Designing a nanobody against YlxQ

The target is the putative ribosomal protein YlxQ from Bacillota: MTPNKILSLLGMAQKAGKISGGAFQVEQSVKSKKARLVIISEDMSERSAKQYKDMCSYHKVPLVKYGDMESLGHAIGKEYRAAVAVNDAGFAESLLKLINASDNGGSRING

The starting nanobody, numbered sequentially along its chain: QVQLVESGGGLVQPGRSLRLSCAASGYTLKYAYVAWYRQAPGKQRELVASIDQFGTTEYADSVKGRFTISRDNGKNTVYLQMNSLKPEDTAVYYCNVYYPDYWGQGTQVTVSS

Predicted starting complex, target first:
């Protein structure tokens, strides 16, 4: 039984007070320039995902899709969360490295 | 420790091409908003081109149609292809990752007969 490193690290960031969870808090974090990374669940609707894409693109904050609402929520001690913001550069970079590695590293961006 | 290293600058004749590279270590460019800036002596640093994580690009009017920004996530590198170079393109070119604001040391481009 191998712990999920991405979800574990997200839980550690939450315990350190570095997570904003939920749509309103994520939006506030992005617009106030606190967010270093936004993670949205893979089971989020396309319409909602587009809203996050547009917001993060405008504010130039990294955005990734990972997990589902239940796993993201559980990782930060909640039932469900479709979106979380990571408000710390160190945690954000470590999460990005882990998420990129799970995508078999070296993937090119398709336009 | 994040490091951005620009390369590919040099002295070229007008009308020629150069390709600049910005290689990152300690930071994953795949998810970043990356930009090229330039600064000529006595001038303000100006935005030249940018690429976001989704591949959306923007260009300064003065370089549109001549310069192309691109990203190779496998090499963790962003490029600036500069075609039809003009003397007014002479500047130090800097790579930047927006937020948190990381800068390279710059690479000199000189376009001169």
């Amino acid at each position: 039984m191998t712990p999920n490193k991405i979800l574990s690290l997200l839980g550690m960031a939450q315990k350190a007070g570095k997570i904003s969870g939920g749509a309103f808090q994520v939006e506030q974090s992005v617009k106030s320039k606190k967010a270093r990374l936004v993670i949205i669940s893979e089971d989020m609707s396309e319409r909602s995902a587009k809203q996050y894409k547009d917001m993060c693109s405008y504010h130039k904050v990294p955005l990734v899709k990972y997990g589902d609402m239940e796993s993201l929520g559980h990782a930060i001690g909640k039932e469900y969360r479709a979106a979380v913001a990571v408000n710390d550069a160190g945690f954000a970079e470590s999460l990005l490295k882990l998420i990129n590695a799970s995508d078999n590293g070296g993937s090119r961006i398709n336009g | 420790q994040v490091q951005l290293v620009e390369s590919g600058g040099g002295l070229v004749q007008p009308g020629r091409s150069l390709r600049l590279s910005c290689a990152a270590s300690g930071y994953t460019l795949k998810y970043a908003y990356v930009a090229w800036y330039r600064q000529a002596p006595g001038k303000q640093r100006e935005l030249v081109a940018s690429i976001d994580q989704f591949g959306t690009t923007e260009y300064a009017d003065s370089v549109k149609g001549r310069f192309t920004i691109s990203r190779d996530n496998g090499k963790n590198t962003v490029y600036l292809q500069m075609n039809s170079l003009k003397p007014e393109d002479t500047a130090v070119y800097y790579c930047n990752v927006y937020y948190p604001d990381y800068w390279g040391q710059g690479t000199q481009v000189t376009v001169s007969s």

Every structure and binding effect here is a computational prediction, not a measurement.

1. Problem: How does Y99M in CDR3 change binding? Solution: It boosts predicted binding and becomes the incumbent, the best design so far. The binder's Y99 hydrogen-bonds to the backbone of target K33 and K34 and rests against K33, R36 and V61. Methionine keeps only R36, so the contacts do not explain the gain.

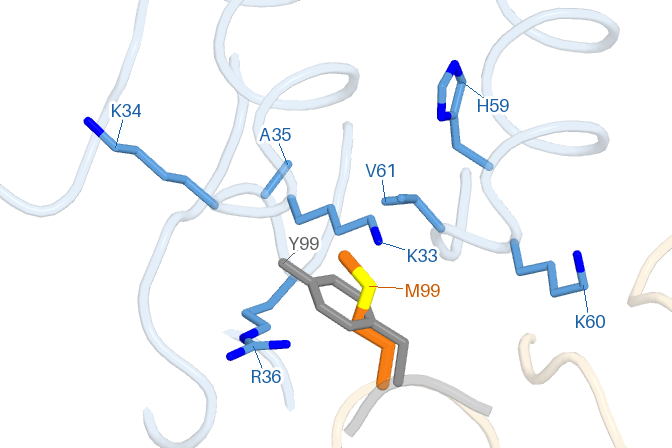
Y99M near target K33, K34, R36 and V61, with the old side chain gray, the new one orange and target residues blue. These views use one predicted model apiece and draw its polar contacts as dashes; a bond that most other predictions lack is treated as absent in the text.

2. Problem: What happens to affinity when P100Y enters CDR3? Solution: Predicted affinity rises, and the replacement stays. Proline only grazes target A89 and E93, while tyrosine lies against both and against R36, whose backbone it hydrogen-bonds. The ring probably fills space that proline leaves empty. Binder Y27 also picks up target L96, and binder M99 picks up P62.

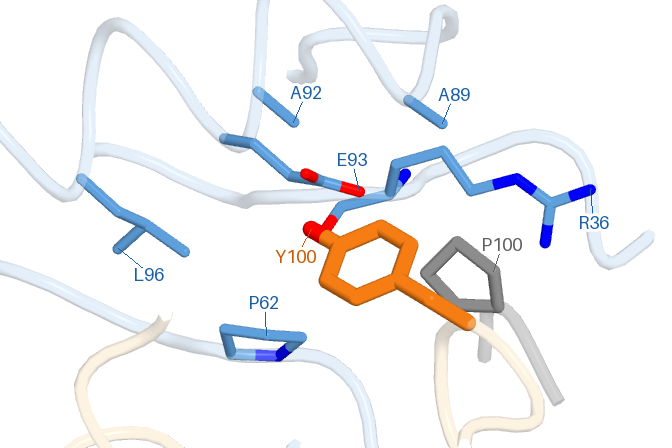
P100Y beside target R36, A89 and E93.

3. Problem: What does Y27R in CDR1 do to the interaction? Solution: It loosens the modelled interaction greatly and is dropped. Tyrosine leans on target E93 and L96. Arginine forms a salt bridge with E93 but leaves L96, and binder Y100 loses its packing against target R36. The charge pair apparently cannot make up for the disturbed fit.

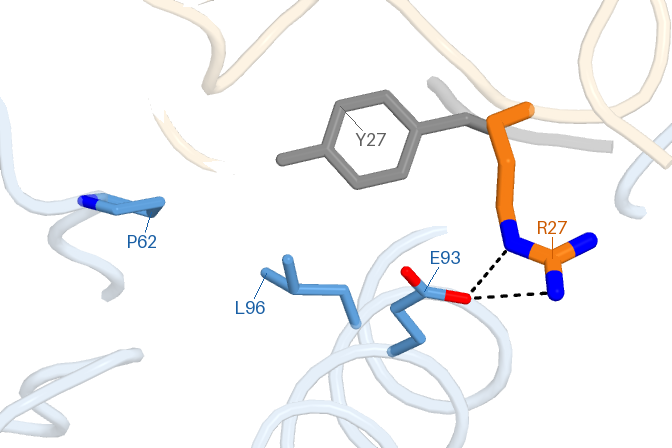
Y27R with target E93 and L96.

4. Problem: Gain, loss or no change from Y31M+Y100F? Solution: A large predicted loss, so the incumbent stands. In CDR1, M31 touches the same target residues as tyrosine: V64, L96 and N100. In CDR3, F100 trades target R36 for A92 and L96. This variant alone cannot show which replacement is responsible.

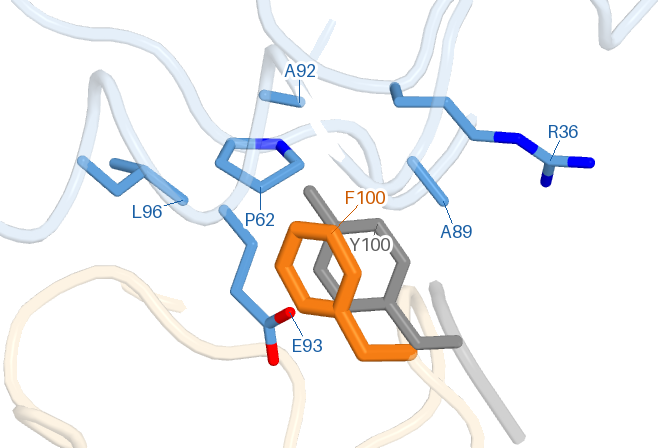
Y100F among target R36, A89, A92, E93 and L96.

5. Problem: Is Y100L+Y102R in CDR3 bad news for binding? Solution: Yes, predicted binding suffers, and the pair is discarded. Binder Y100's contacts with target R36, A89 and E93 vanish, as does Y102's hydrogen bond to E93, and neither new side chain finds a steady partner. Binder F54 also loses target L63, and M99 loses V61 and P62. Either replacement could be to blame.

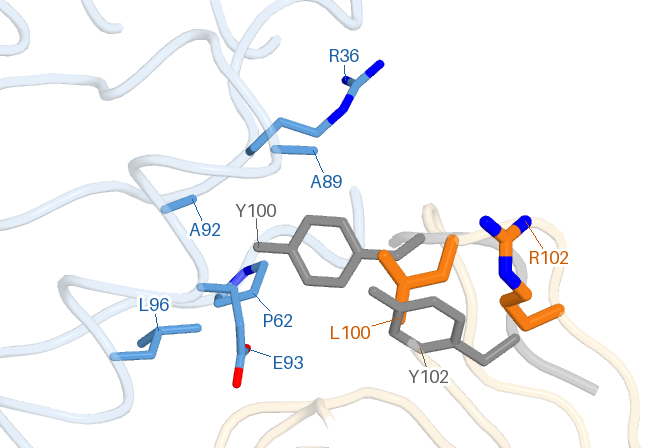
Y100L+Y102R near target R36, A89 and E93.

6. Problem: Does Y100F alone push affinity up or down? Solution: Up, by prediction, making this the incumbent. Without the hydroxyl, the ring gives up target R36 and its backbone hydrogen bond, keeps A89 and E93, and adds A92 and L96. This largely nonpolar helix face seems to suit a nonpolar ring. The result also points to Y31M as the liability in variant 4.

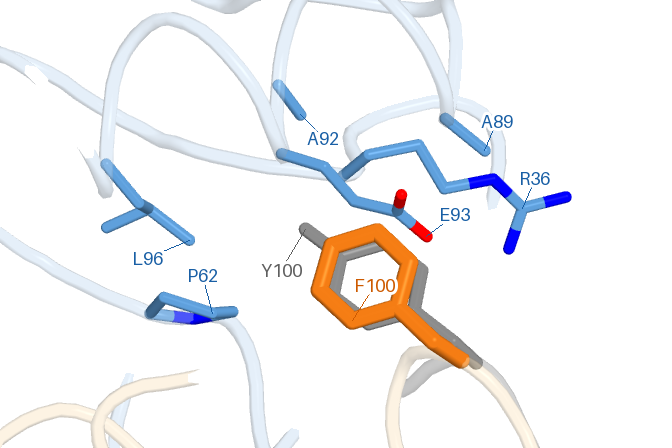
Y100F with target R36, A89, A92, E93 and L96.

7. Problem: How does Y27N affect binding? Solution: It leaves predicted binding about as is, and the incumbent keeps its tyrosine. That ring touches target L96, whereas asparagine hydrogen-bonds to the backbone of E93 and rests against K97. The trade looks even, suggesting that this position does not need a ring.

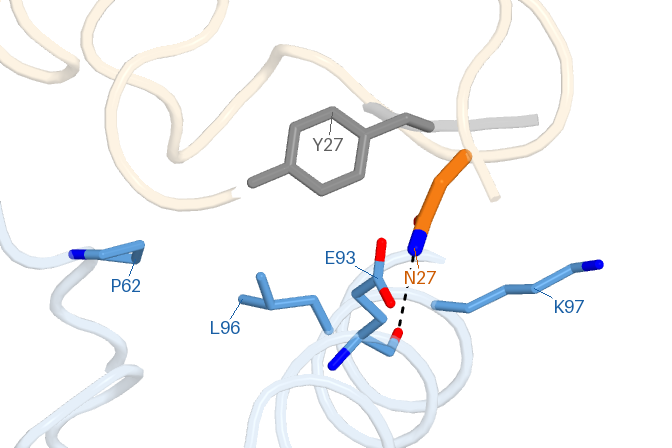
Y27N beside target E93, L96 and K97.

8. Problem: What becomes of affinity with T28I in CDR1? Solution: Predicted affinity falls, so threonine stays. Both side chains touch target N100. Nearby, binder Y27 gains target E93, while binder F100 gains R36 and loses L96. That shift off a hydrophobic partner may matter, though the contacts give no clear cause.

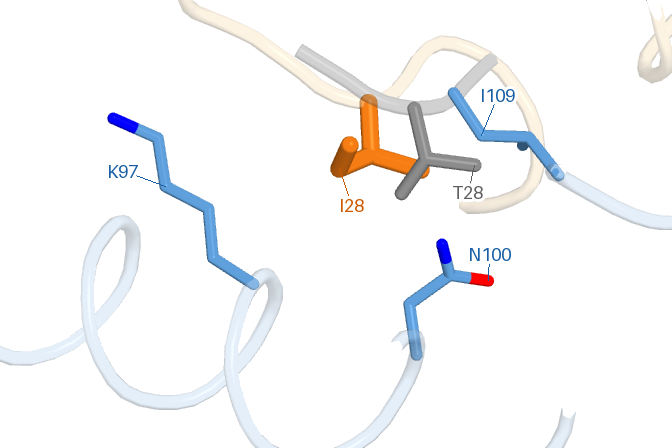
T28I near target K97 and N100.

9. Problem: What does Y102R alone do to the interaction? Solution: It loosens the predicted interaction sharply and is set aside. The binder's tyrosine hydrogen-bonds to target E93, while arginine makes no lasting contact. An opposite charge nearby does not guarantee a salt bridge, and the stiffer tyrosine may simply place its donor better.

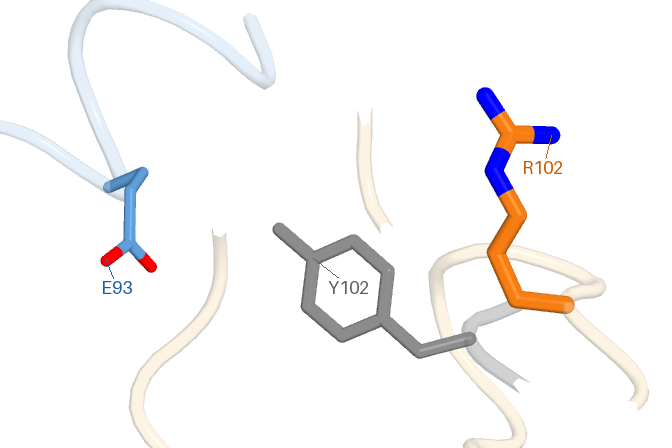
Y102R with target E93.

10. Problem: Is F100M a gain, a loss or neither? Solution: A large computed loss, and phenylalanine remains. Its ring covers target A89, A92, E93 and L96, but methionine reaches only A89, although binder Y27 gains E93. Together with leucine's lack of contact in variant 5, this suggests that the site wants a broad, flat ring as well as hydrophobicity.

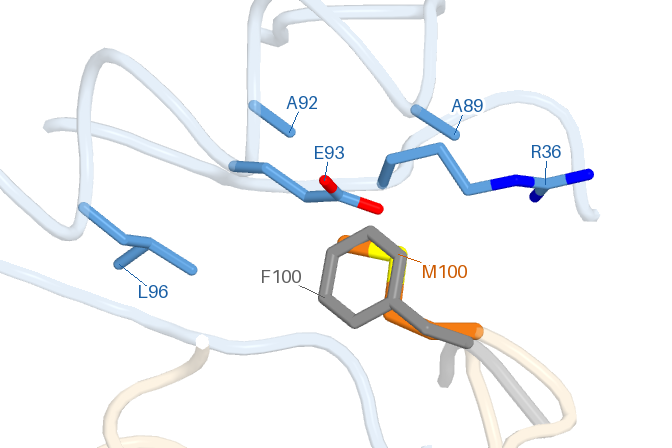
F100M facing target A89, A92, E93 and L96.

11. Problem: Is Y98R in CDR3 trouble for binding? Solution: Yes, predicted binding suffers badly, and the incumbent holds. Tyrosine lies against target K60, but with arginine the complex has no reliable modelled arrangement. A ring can rest along a lysine's hydrocarbon stem, whereas a second positive charge may be repelled.

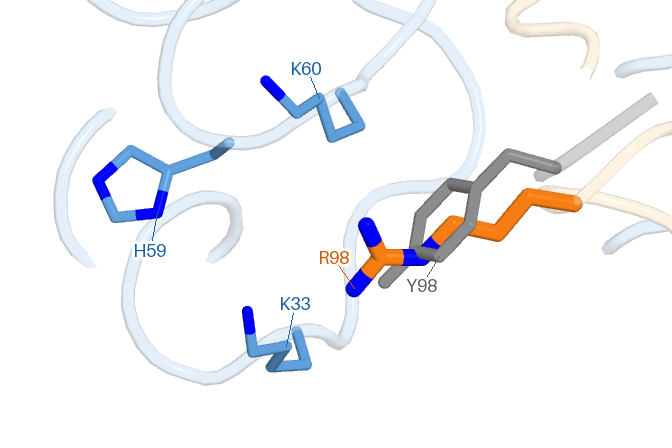
Y98R near target K33, H59 and K60.

12. Problem: Which way does Y27P move affinity? Solution: Down, in the prediction, so it is not kept. Proline gives up target L96 and makes no steady contact of its own, though binder Y102 gains packing against target E93. Asparagine offsets the same loss with new contacts. Proline does not, and it may also constrain CDR1.

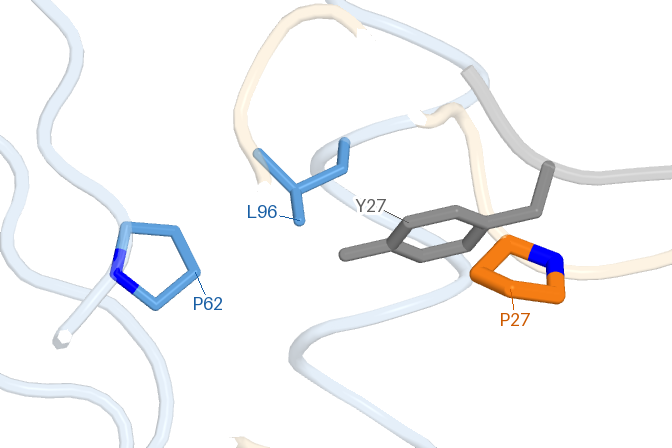
Y27P with target P62 and L96.

13. Problem: How does Y31I+Y98D change binding? Solution: It erodes predicted binding severely and is discarded. The two binder tyrosines normally cover target V64, L96 and N100 from CDR1, and K60 from CDR3. Without them the binder cannot be placed with confidence, so there are no new contacts to read and the blame cannot be divided.

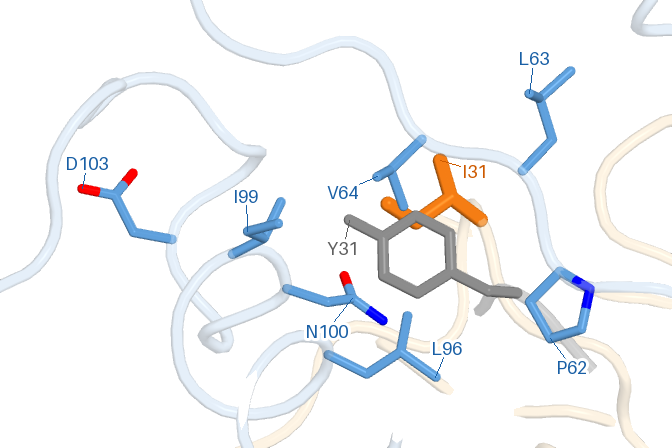
Y31I near target V64, L96 and N100.

14. Problem: What happens to affinity with F54W in CDR2? Solution: Modelled affinity falls, and phenylalanine stays. Both rings sit against target K53, S57 and L63, so the contacts leave the drop unexplained. Tryptophan's extra bulk reaches no new partner and may fit less comfortably.

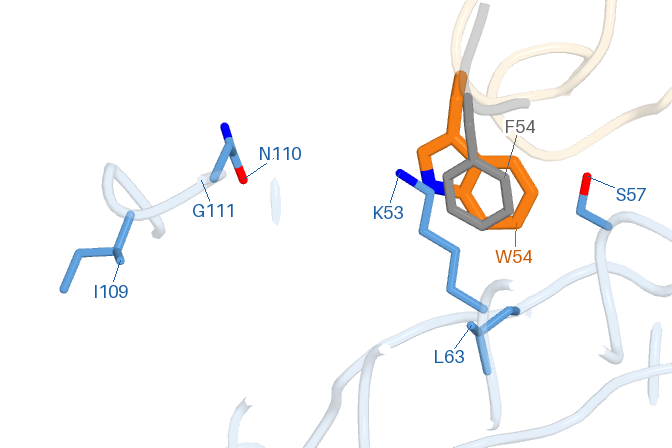
F54W against target K53, S57 and L63.

15. Problem: What does Y31V+Y102N do to the interaction? Solution: It greatly loosens the predicted interaction, leaving the incumbent in place. The pair removes the ring that covers target V64, L96 and N100 and the tyrosine that hydrogen-bonds to E93. No trustworthy bound structure emerges. The shorter side chains may fail to reach, but their effects cannot be separated.

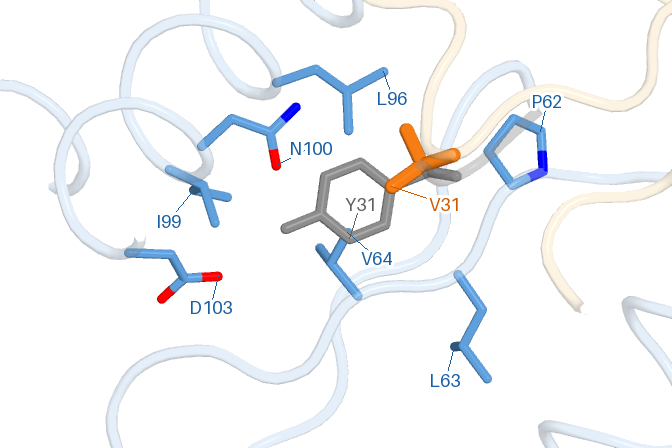
Y31V beside target V64, L96 and N100.

16. Problem: Gain, loss or no change from Y27N+A32L in CDR1? Solution: A predicted gain, and both replacements join the incumbent. N27 again trades target L96 for K97 and a hydrogen bond to E93's backbone. Binder A32 has no steady contact, but leucine reaches the nonpolar ring of target P62. Binder Y102 also gains packing against E93. Since Y27N alone is about neutral, A32L probably supplies the benefit, though it may depend on its partner.

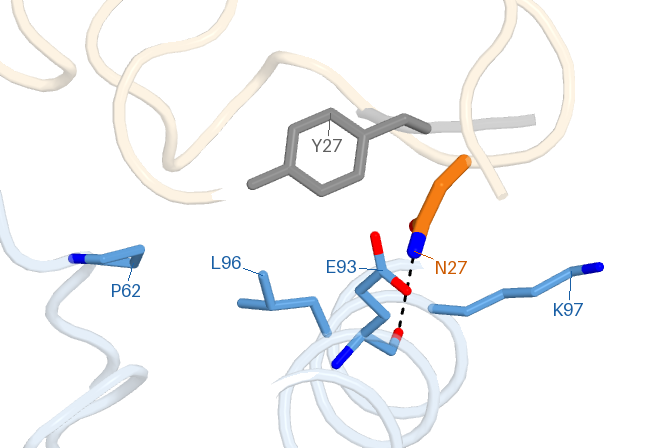
Y27N with target P62, E93, L96 and K97.

17. Problem: Is M99D bad news for binding? Solution: Yes, predicted binding drops steeply, so methionine stays. It nestles against target R36, V61 and P62, while the aspartate variant yields no dependable placement. Despite the nearby arginine, a short, charged side chain seems a poor match for this partly hydrophobic patch.

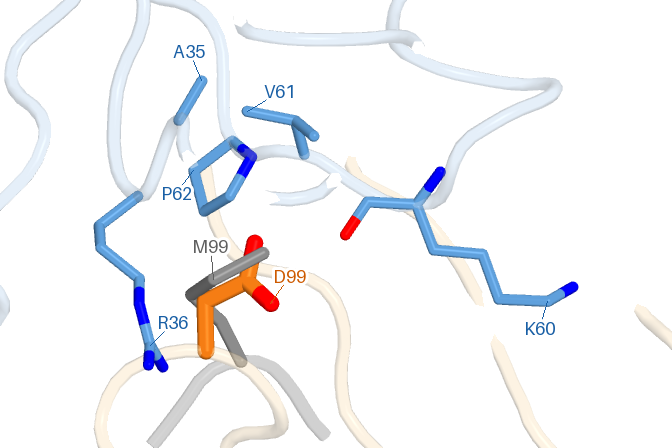
M99D near target R36, V61 and P62.

The best design overall is variant 16, carrying Y27N+A32L+Y99M+P100F relative to the start. It is predicted to bind far better than the starting nanobody, with a confidently modelled interface.

Its sequence: QVQLVESGGGLVQPGRSLRLSCAASGNTLKYLYVAWYRQAPGKQRELVASIDQFGTTEYADSVKGRFTISRDNGKNTVYLQMNSLKPEDTAVYYCNVYMFDYWGQGTQVTVSS

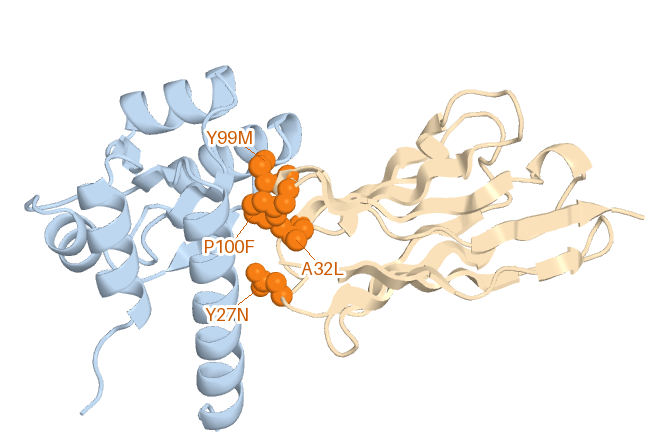
The final complex, with the target pale blue, the binder pale orange and the side chains that differ from the start as orange spheres.

What does YlxQ want from a binder? The predictions favor well-fitted nonpolar side chains supported by a few polar contacts. At binder position 100 they favor an aromatic ring, preferably phenylalanine, over target A89, A92, E93 and L96. Methionine at 99 and, probably, leucine at 32 suit the patch around target P62. Tyrosine is favored at binder 31 against target V64, L96 and N100, at 98 against K60, and at 102 for its hydrogen bond to E93. Binder 54 prefers phenylalanine to tryptophan, 28 prefers threonine to isoleucine, and 27 accepts asparagine or tyrosine.

The final model also holds contacts that no variant tests directly. Binder K30 forms a salt bridge with target D103, Y33 rests on K60, D52 hydrogen-bonds to S57, and Q53 hydrogen-bonds to the backbone of L63.

The predictions argue against arginine at binder 27, 98 or 102, aspartate at 99 and proline at 27, and against giving up the rings at 31 and 100. On this surface, they favor preserving a close fit over adding a charge, even when an opposite charge sits nearby.